Shaping a nanobody against a Nostoc ribonuclease

A phenylalanine on one of the target's helices offers its ring to the binder, with an aspartate on one side and a lysine on the other. The target is the RNase III domain of Ribonuclease 3 1 from Nostoc sp., and the binder is a nanobody, followed here through a ranked series of variants. Every structure and every effect on binding described here is computed, not measured.

Target sequence: MYKLLMFRDDKLLRRALTHRSYVNENPEEGEHNERLEFLGDAILNFLSGEYLYRSHPDRGEDELTRRRSALVDEKQLAKFAIEVGLDFKMRLGKGAIRDGGYQNPNLLSSTFEAVIGAYYLDNN

Starting nanobody: EVQLVESGGGLVQPGGSLTLSCAASGFFVSDWPMAWYRQAPGKKRELVAVITHDDSTAYMDSVKGRFTISRDNAKNSVYLQMNSLRAEDTAVYYCAAWDPVTAKESWGQGTLVTVSS

Computed backbone of the complex, before any changes:
């Protein structure tokens, strides 16, 4: 199991995996993952920027910006989500499942960001 | 202890049919989402089909209309009916289950499907 999925607060991980379509069909579930996605987006931009700055001290800002954009784009984040196994773990409503949600890059990338946000909160 | 045991793999001609079975123990298949994955030589494991606790299903695009995932609660088993098989369906097929509370995943050993003339 990836460290990213090892939580002290299992409810926080569950929330990170819960898409709004699931909450729409299951109102007692509580909060969906969009606020966690917002937080995770900020964290990923910071961490990727820090990594590129330290790893490539001889590169100019324009190249670092291009590399950061590639690291955090939707397609790349969806690939990371699949690699850590989030595609099967997403909690989706029936309509989202029917519409191909487990293979949807937008949902996969959003869920990956939400897990990052949740992991940060679980460790801080 | 959660265990998943796949069976039903084998050699089949293009256009043929095969039924894979996944016998589960340590949990009820009615309570957990279940999936079939496959891994072809030299490729990453990919999600083939999912069935949720309320019988909603999803399939990868290349198998829609040809493969059907189903559940038999009395036998605590999940099945993958594969029809109109093609050479590109050749892979080791894995059954997977995912505890919706803890996010812990469990995998079977895999069963080989070979589609060849």
């Amino acid at each position: 199991m990836y460290k990213l999925l090892m939580f002290r607060d299992d409810k926080l991980l569950r929330r990170a995996l819960t898409h709004r379509s699931y909450v729409n069909e299951n109102p007692e579930e509580g909060e969906h993952n969009e606020r966690l996605e917002f937080l995770g987006d900020a964290i990923l931009n910071f961490l990727s920027g820090e990594y590129l700055y330290r790893s490539h001290p001889d590169r100019g800002e324009d190249e670092l910006t291009r590399r950061r954009s590639a690291l955090v784009d939707e397609k790349q984040l969806a690939k990371f989500a699949i690699e850590v196994g989030l595609d099967f773990k997403m909690r989706l409503g029936k309509g989202a499942i029917r519409d191909g949600g487990y293979q949807n890059p937008n949902l996969l990338s959003s869920t990956f960001e939400a897990v990052i946000g949740a992991y940060y909160l679980d460790n801080n | 202890e959660v265990q998943l045991v796949e069976s039903g793999g084998g050699l089949v001609q293009p256009g043929g049919s095969l039924t894979l079975s996944c016998a589960a123990s340590g949990f009820f298949v009615s309570d957990w989402p279940m999936a079939w994955y496959r891994q072809a030589p030299g490729k990453k494991r990919e999600l083939v089909a999912v069935i949720t606790h309320d019988d909603s299903t999803a399939y990868m695009d290349s198998v829609k209309g040809r493969f059907t995932i189903s559940r038999d609660n009395a036998k605590n088993s999940v099945y993958l009916q594969m029809n109109s098989l093609r050479a590109e369906d050749t892979a080791v097929y894995y059954c997977a289950a995912w505890d919706p509370v803890t996010a812990k995943e469990s995998w079977g050993q895999g069963t080989l499907v070979t589609v060849s003339s």

Numbering runs sequentially along each chain and follows no antibody scheme. At the start, binder Pro33, Ala35, Tyr37 and Trp98 gather around target Phe88, and Tyr37 hydrogen bonds to target Asp87. Binder Leu47, Val50 and Ala58 lie against target Tyr102, while binder Asp54 and Glu105 form salt bridges with target Lys94 and Lys89, respectively. Each variant is built on and compared with the baseline, the best design so far.

What happens on changing alanine 58 to tyrosine in CDR2? The result is a predicted gain, and the variant becomes the baseline. Alanine reaches only target Tyr102, whereas tyrosine also lies against Gly100 and Gln103. Its broad ring probably covers this target loop better than a small side chain can.

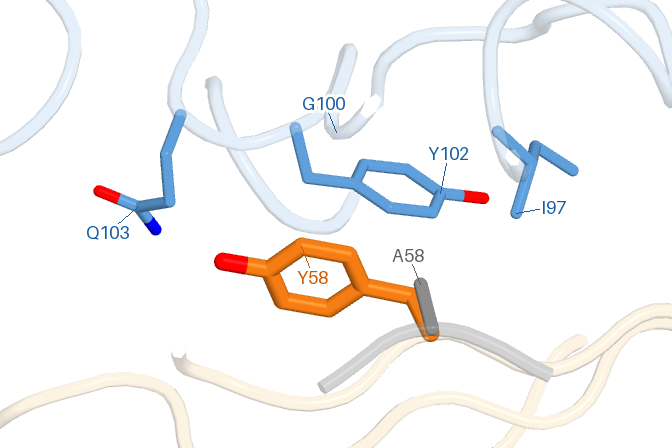
Alanine 58 to tyrosine, with the old side chain gray, the new one orange, and target Ile97, Gly100, Tyr102 and Gln103 blue. Here and below, any dashes link polar atoms that lie close in one sampled model; only those that persist from model to model count as bonds in the text.

How does alanine 103 to valine fare in CDR3? It brings a predicted gain and is carried forward. Valine keeps the contact with target Leu13 and adds Arg14 and Leu17. Meanwhile, binder Trp98 leaves target Leu17 and hydrogen bonds to the backbone of Phe88, so the benefit may reflect how the loop settles more than the added bulk.

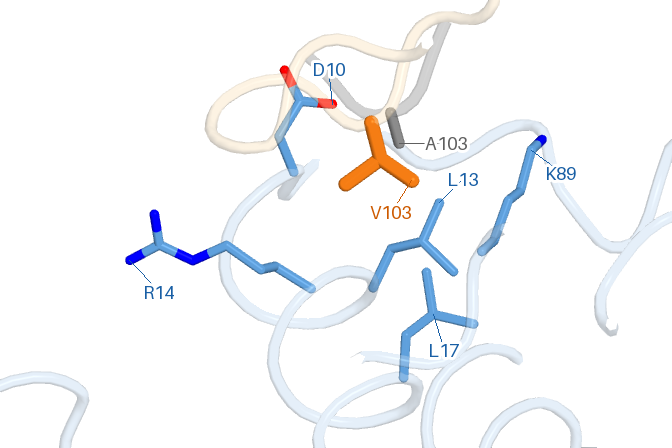
Alanine 103 to valine, with target Asp10, Leu13, Arg14, Leu17 and Lys89.

What does threonine 102 to arginine do next door? A large loss is predicted, and the baseline stands. Threonine only grazes target Asp10, and with arginine the binder cannot be placed reliably. So faint an original contact does not explain the size of the loss.

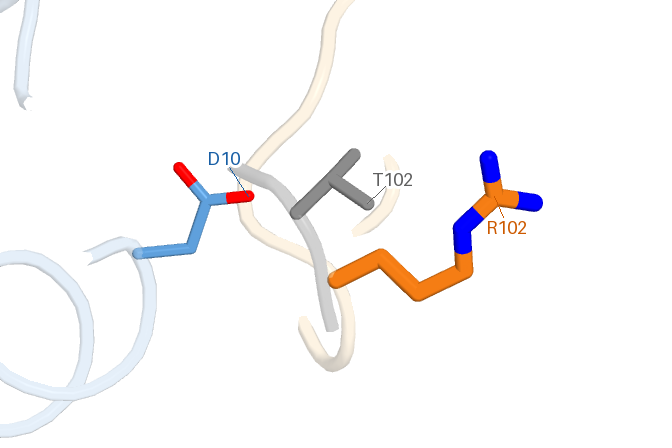
Threonine 102 to arginine, with target Asp10.

What comes of pairing alanine 35 to isoleucine in CDR1 with threonine 102 to tyrosine? Together they give a predicted loss, and neither is kept. Ile35 still rests on target Phe88, and the new tyrosine, like threonine, hardly reaches target Asp10. The binder shifts and picks up contacts with target Leu17, Ile97 and Gln103, but its Tyr37 loses target Asp87 and Phe88, and its Leu47 loses target Tyr102. Crowding near Phe88 is possible, though neither edit can be blamed separately.

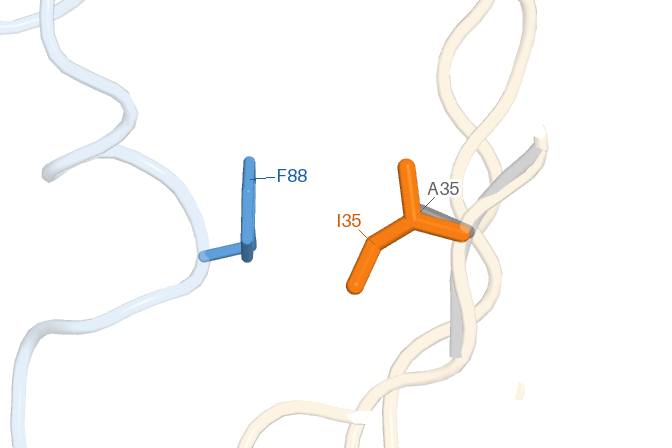
Alanine 35 to isoleucine beside target Phe88, with the old binder laid onto the new pose.

And glutamate 105 to tyrosine, in CDR3? This variant shows a large predicted loss and is set aside. Glutamate lies along target Lys89 and forms a salt bridge with it, while the tyrosine variant has no dependable pose. A neutral ring cannot replace the charge pairing, which likely helps to locate the loop.

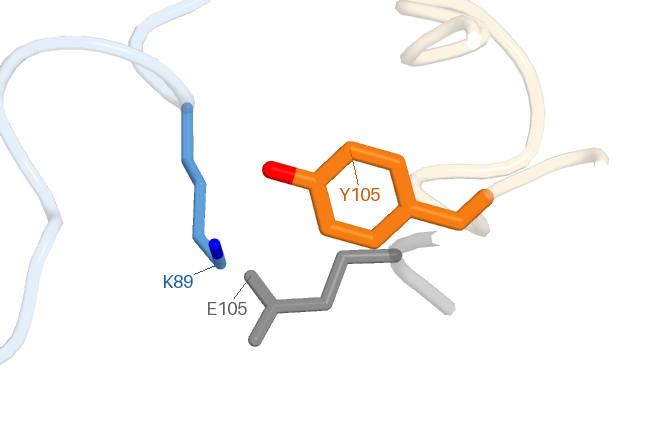
Glutamate 105 to tyrosine, with target Lys89.

Where does alanine 97 to valine, also in CDR3, leave the design? The prediction is essentially unchanged, so alanine stays. Both side chains merely brush target Phe88, suggesting room for a slightly larger nonpolar group but no reward for it.

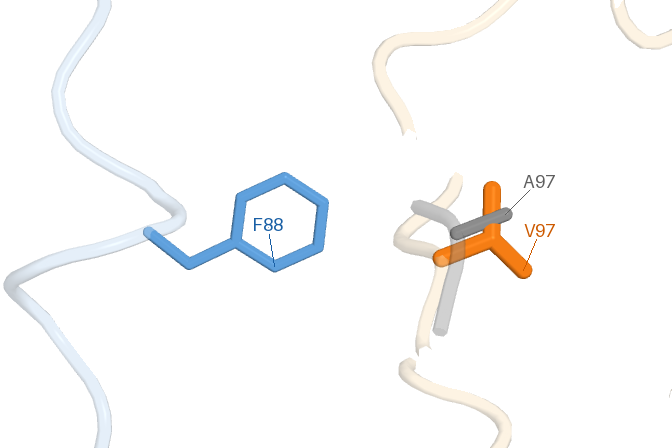
Alanine 97 to valine, with target Phe88.

What follows when phenylalanine 28 to threonine in CDR1 accompanies threonine 102 to arginine? The pair yields a predicted gain, and both edits enter the baseline. Neither residue at 28 holds a steady target contact, and Arg102 only skims target Asp10, as threonine does. Binder Val103 trades target Leu17 for Asp10, while binder Trp98 regains Leu17 but loses target Arg91 and its hydrogen bond to Phe88.

The arginine edit alone gives a large predicted loss on the same baseline, so position 28 matters in this combination. Thr28 is not tried alone, however, and the contacts do not explain the reversal.

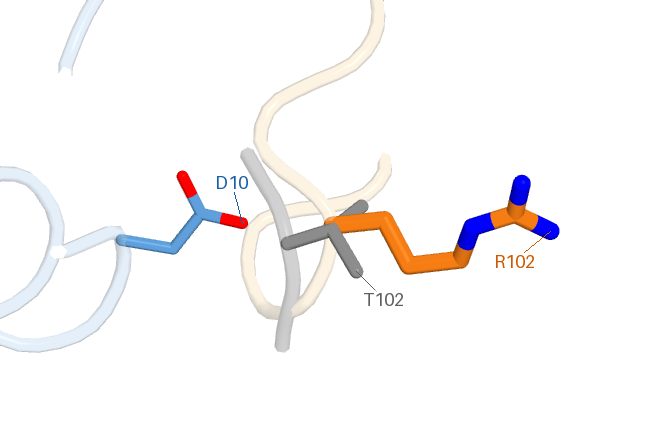
Threonine 102 to arginine in the paired variant, with target Asp10.

What is the effect of tyrosine 58 to asparagine? The predicted loss is large, and tyrosine stays. Asparagine gives up target Gly100, Tyr102 and Gln103 for a marginal touch on Asp87. The binder shifts, and although its Asp54 gains target Ile97, its Ala35 and Tyr37 come off Phe88 and the hydrogen bond to Asp87 goes. The ring at 58 appears to support the pose well beyond its own contacts.

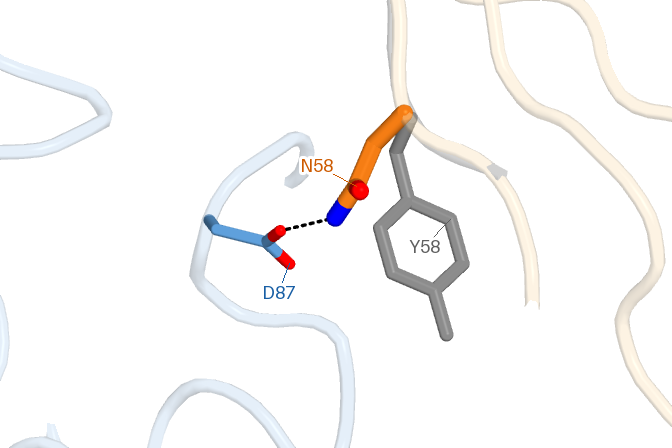
Tyrosine 58 to asparagine near target Asp87, with the old binder laid onto the new pose.

How does the design respond to aspartate 54 to glycine in CDR2? It suffers a large predicted loss, and the edit is dropped. Aspartate rests against target Lys94 and pairs with its charge; with glycine, no reliable arrangement emerges. Removing the salt bridge is a likely cause, and glycine may also loosen the loop.

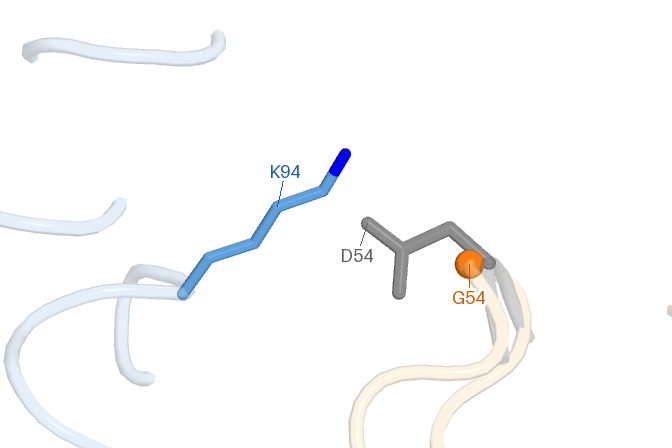
Aspartate 54 to glycine, with target Lys94.

What about proline 100 to aspartate in CDR3? A gain is predicted, and Asp100 joins the baseline. Proline scarcely meets target Arg14 and Arg91, whereas aspartate settles against Arg91 and forms a salt bridge. A negative side chain seems well suited to this positively charged patch.

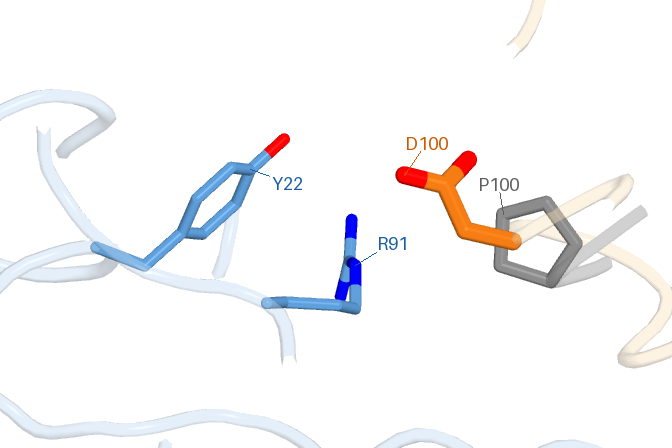
Proline 100 to aspartate, with target Tyr22 and Arg91.

How does alanine 97 to asparagine turn out? It produces a large predicted loss and is not kept. Alanine sits at the fringe of target Phe88, and the asparagine variant gives no trustworthy pose to inspect. Since the similarly sized valine is tolerated, the trouble may be a polar amide left without hydrogen bonding partners.

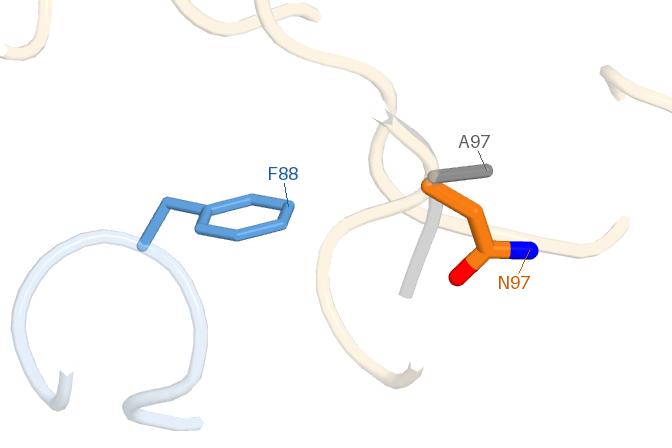
Alanine 97 to asparagine near target Phe88, with the variant laid onto the earlier design's pose.

What does valine 50 to phenylalanine bring to CDR2? The outcome is a predicted loss, so valine remains. The ring keeps target Tyr102 and reaches Phe88, while binder Thr52 gains Tyr102 and the backbone of binder Asp100 hydrogen bonds to target Arg91. Against that, binder Tyr37 loses its hydrogen bond to target Asp87, and binder Leu47 loses both Asp87 and Tyr102. The extra bulk seems to displace framework contacts worth more than those it adds.

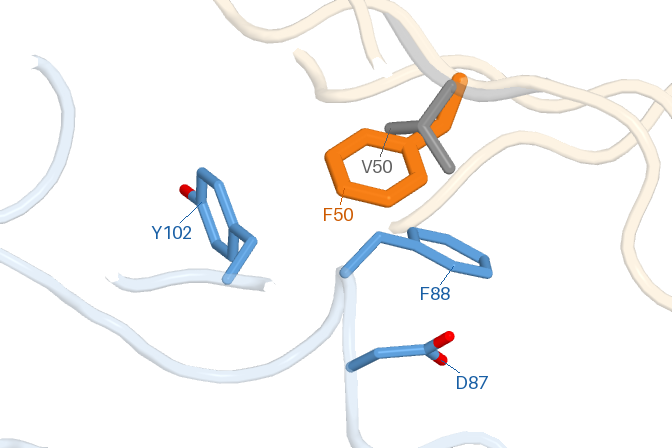
Valine 50 to phenylalanine among target Asp87, Phe88 and Tyr102, with the old binder laid onto the new pose.

What happens with tyrosine 58 to valine? The baseline holds, as the variant shows a large predicted loss. In place of tyrosine's broad contact with the target loop, valine only brushes Asp87 and Gln103. The pose moves, adding contacts elsewhere with target Tyr102 and Arg91, but binder Ala35 leaves Phe88, Leu47 leaves Asp87, and Tyr37 loses its hydrogen bond. With polar and nonpolar replacements both falling short, the ring's size and shape probably matter.

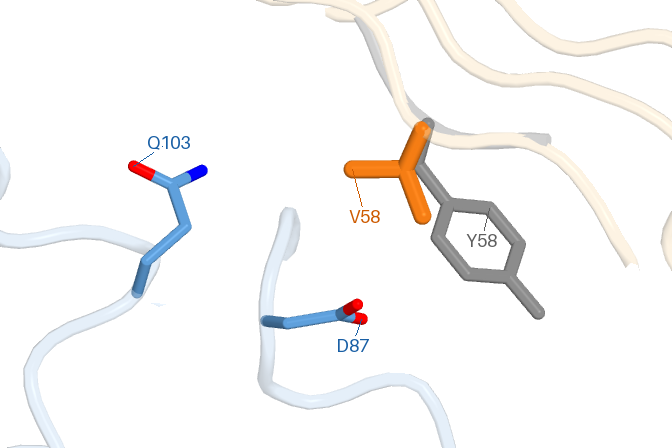
Tyrosine 58 to valine near target Asp87 and Gln103, with the old binder laid onto the new pose.

Where does valine 103 to glycine lead? It gives a predicted gain and is adopted. Valine lies against target Asp10, Leu13 and Arg14, while glycine makes only glancing contact with Met1, Leu5, Asp10 and Leu13. Binder Trp98 now reaches Leu13, though it loses a hydrogen bond to the backbone of target Lys89, and binder Asp54 sits less snugly on target Lys94.

Valine outranks alanine and, in a later baseline, glycine outranks valine, so size alone cannot explain this position. Both edits alter the contacts of Trp98, which may be what counts.

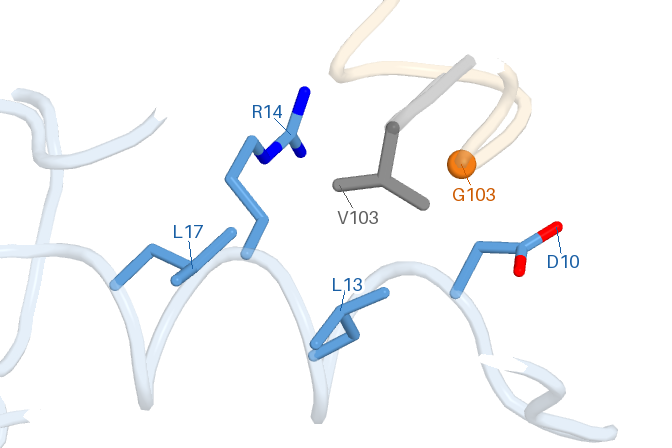
Valine 103 to glycine, with target Asp10, Leu13, Arg14 and Leu17.

What results from tryptophan 98 to isoleucine in CDR3? A large predicted loss follows, and tryptophan is retained. Isoleucine holds on to target Phe88 and Lys89 but misses Leu13 and Leu17, and binder Glu105 loses target Met1. Being nonpolar is apparently not enough, since the wide indole ring spans two helical stretches that isoleucine does not bridge.

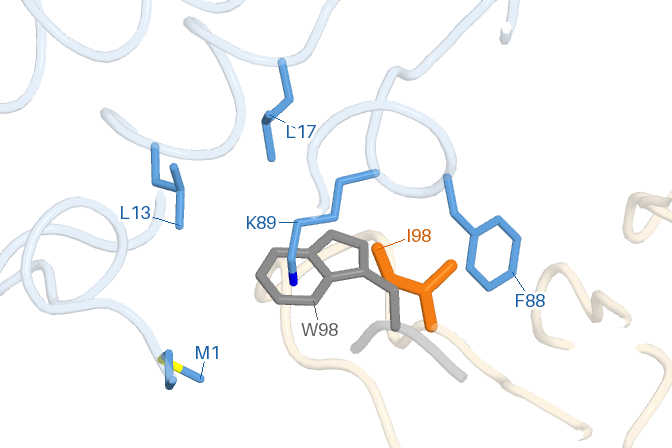
Tryptophan 98 to isoleucine, with target Met1, Leu13, Leu17, Phe88 and Lys89.

How does proline 33 to alanine in CDR1 compare? The prediction is about level, and the baseline keeps proline. In this design either residue only grazes target Phe88, and closer contact between binder Asp100 and target Arg91 brings no clear benefit. The proline ring seems to contribute little here.

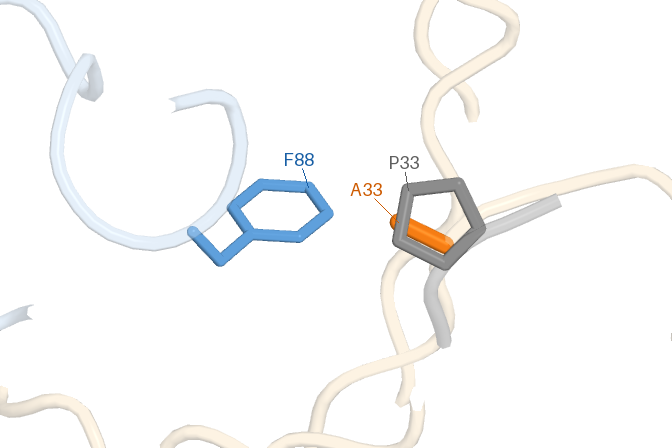
Proline 33 to alanine, with target Phe88.

What does alanine 97 to tryptophan do? It registers a predicted loss, and alanine stays. For all its size, tryptophan touches target Phe88 as lightly as alanine does. The contacts leave the loss unexplained, although the ring may be awkward to fit within the binder.

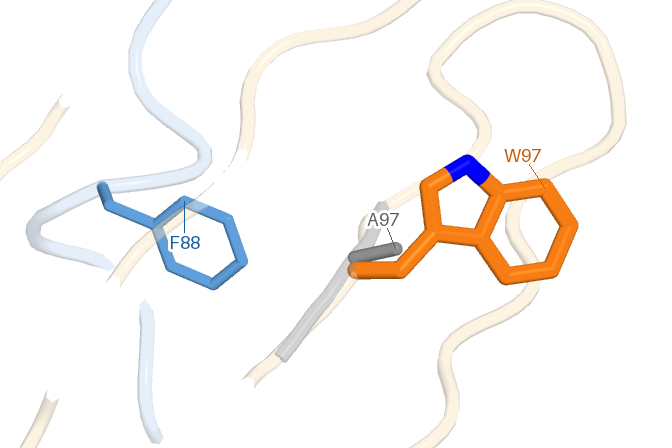
Alanine 97 to tryptophan, with target Phe88.

The best design overall is the baseline that takes in Gly103, with a large predicted gain over the start and a confidently modelled interface. It differs from the start by carrying Thr28, Tyr58, Asp100, Arg102 and Gly103.

Final nanobody: EVQLVESGGGLVQPGGSLTLSCAASGFTVSDWPMAWYRQAPGKKRELVAVITHDDSTYYMDSVKGRFTISRDNAKNSVYLQMNSLRAEDTAVYYCAAWDDVRGKESWGQGTLVTVSS

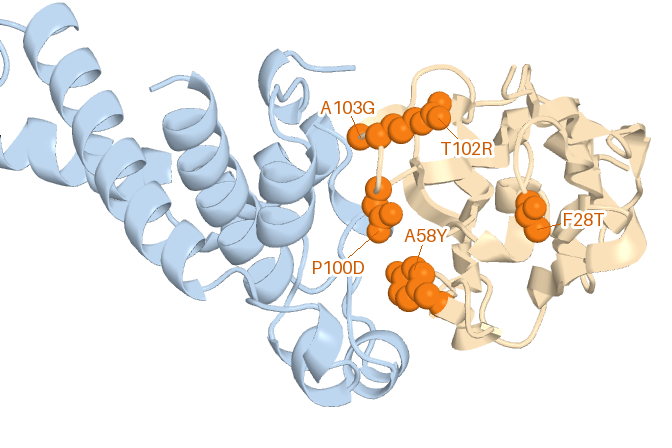
The whole final complex, with the target pale blue, the binder pale orange, and side chains that differ from the start as orange spheres.

Against this target, the predictions favor two large aromatic side chains on the binder: Trp98 to span target Leu13, Leu17, Phe88 and Lys89, and Tyr58 to cover target Gly100, Tyr102 and Gln103. Small binder residues Ala35 and Ala96 fit against Phe88 alongside Tyr37, which hydrogen bonds to target Asp87, while nonpolar Leu47 and Val50 meet target Tyr102. Around this core, the predictions favor acidic side chains, with binder Asp54, Asp100 and Glu105 paired to target Lys94, Arg91 and Lys89, respectively. Glycine is preferred at binder position 103 in the final setting, and Arg102 is supported only together with Thr28.

The predictions argue against shrinking the binder's rings at 58 and 98, removing its acids at 54 and 105, or putting a polar or very large residue at 97. They also disfavor added bulk near target Phe88, as at binder position 50, when it costs the framework its contacts with target Asp87 and Tyr102.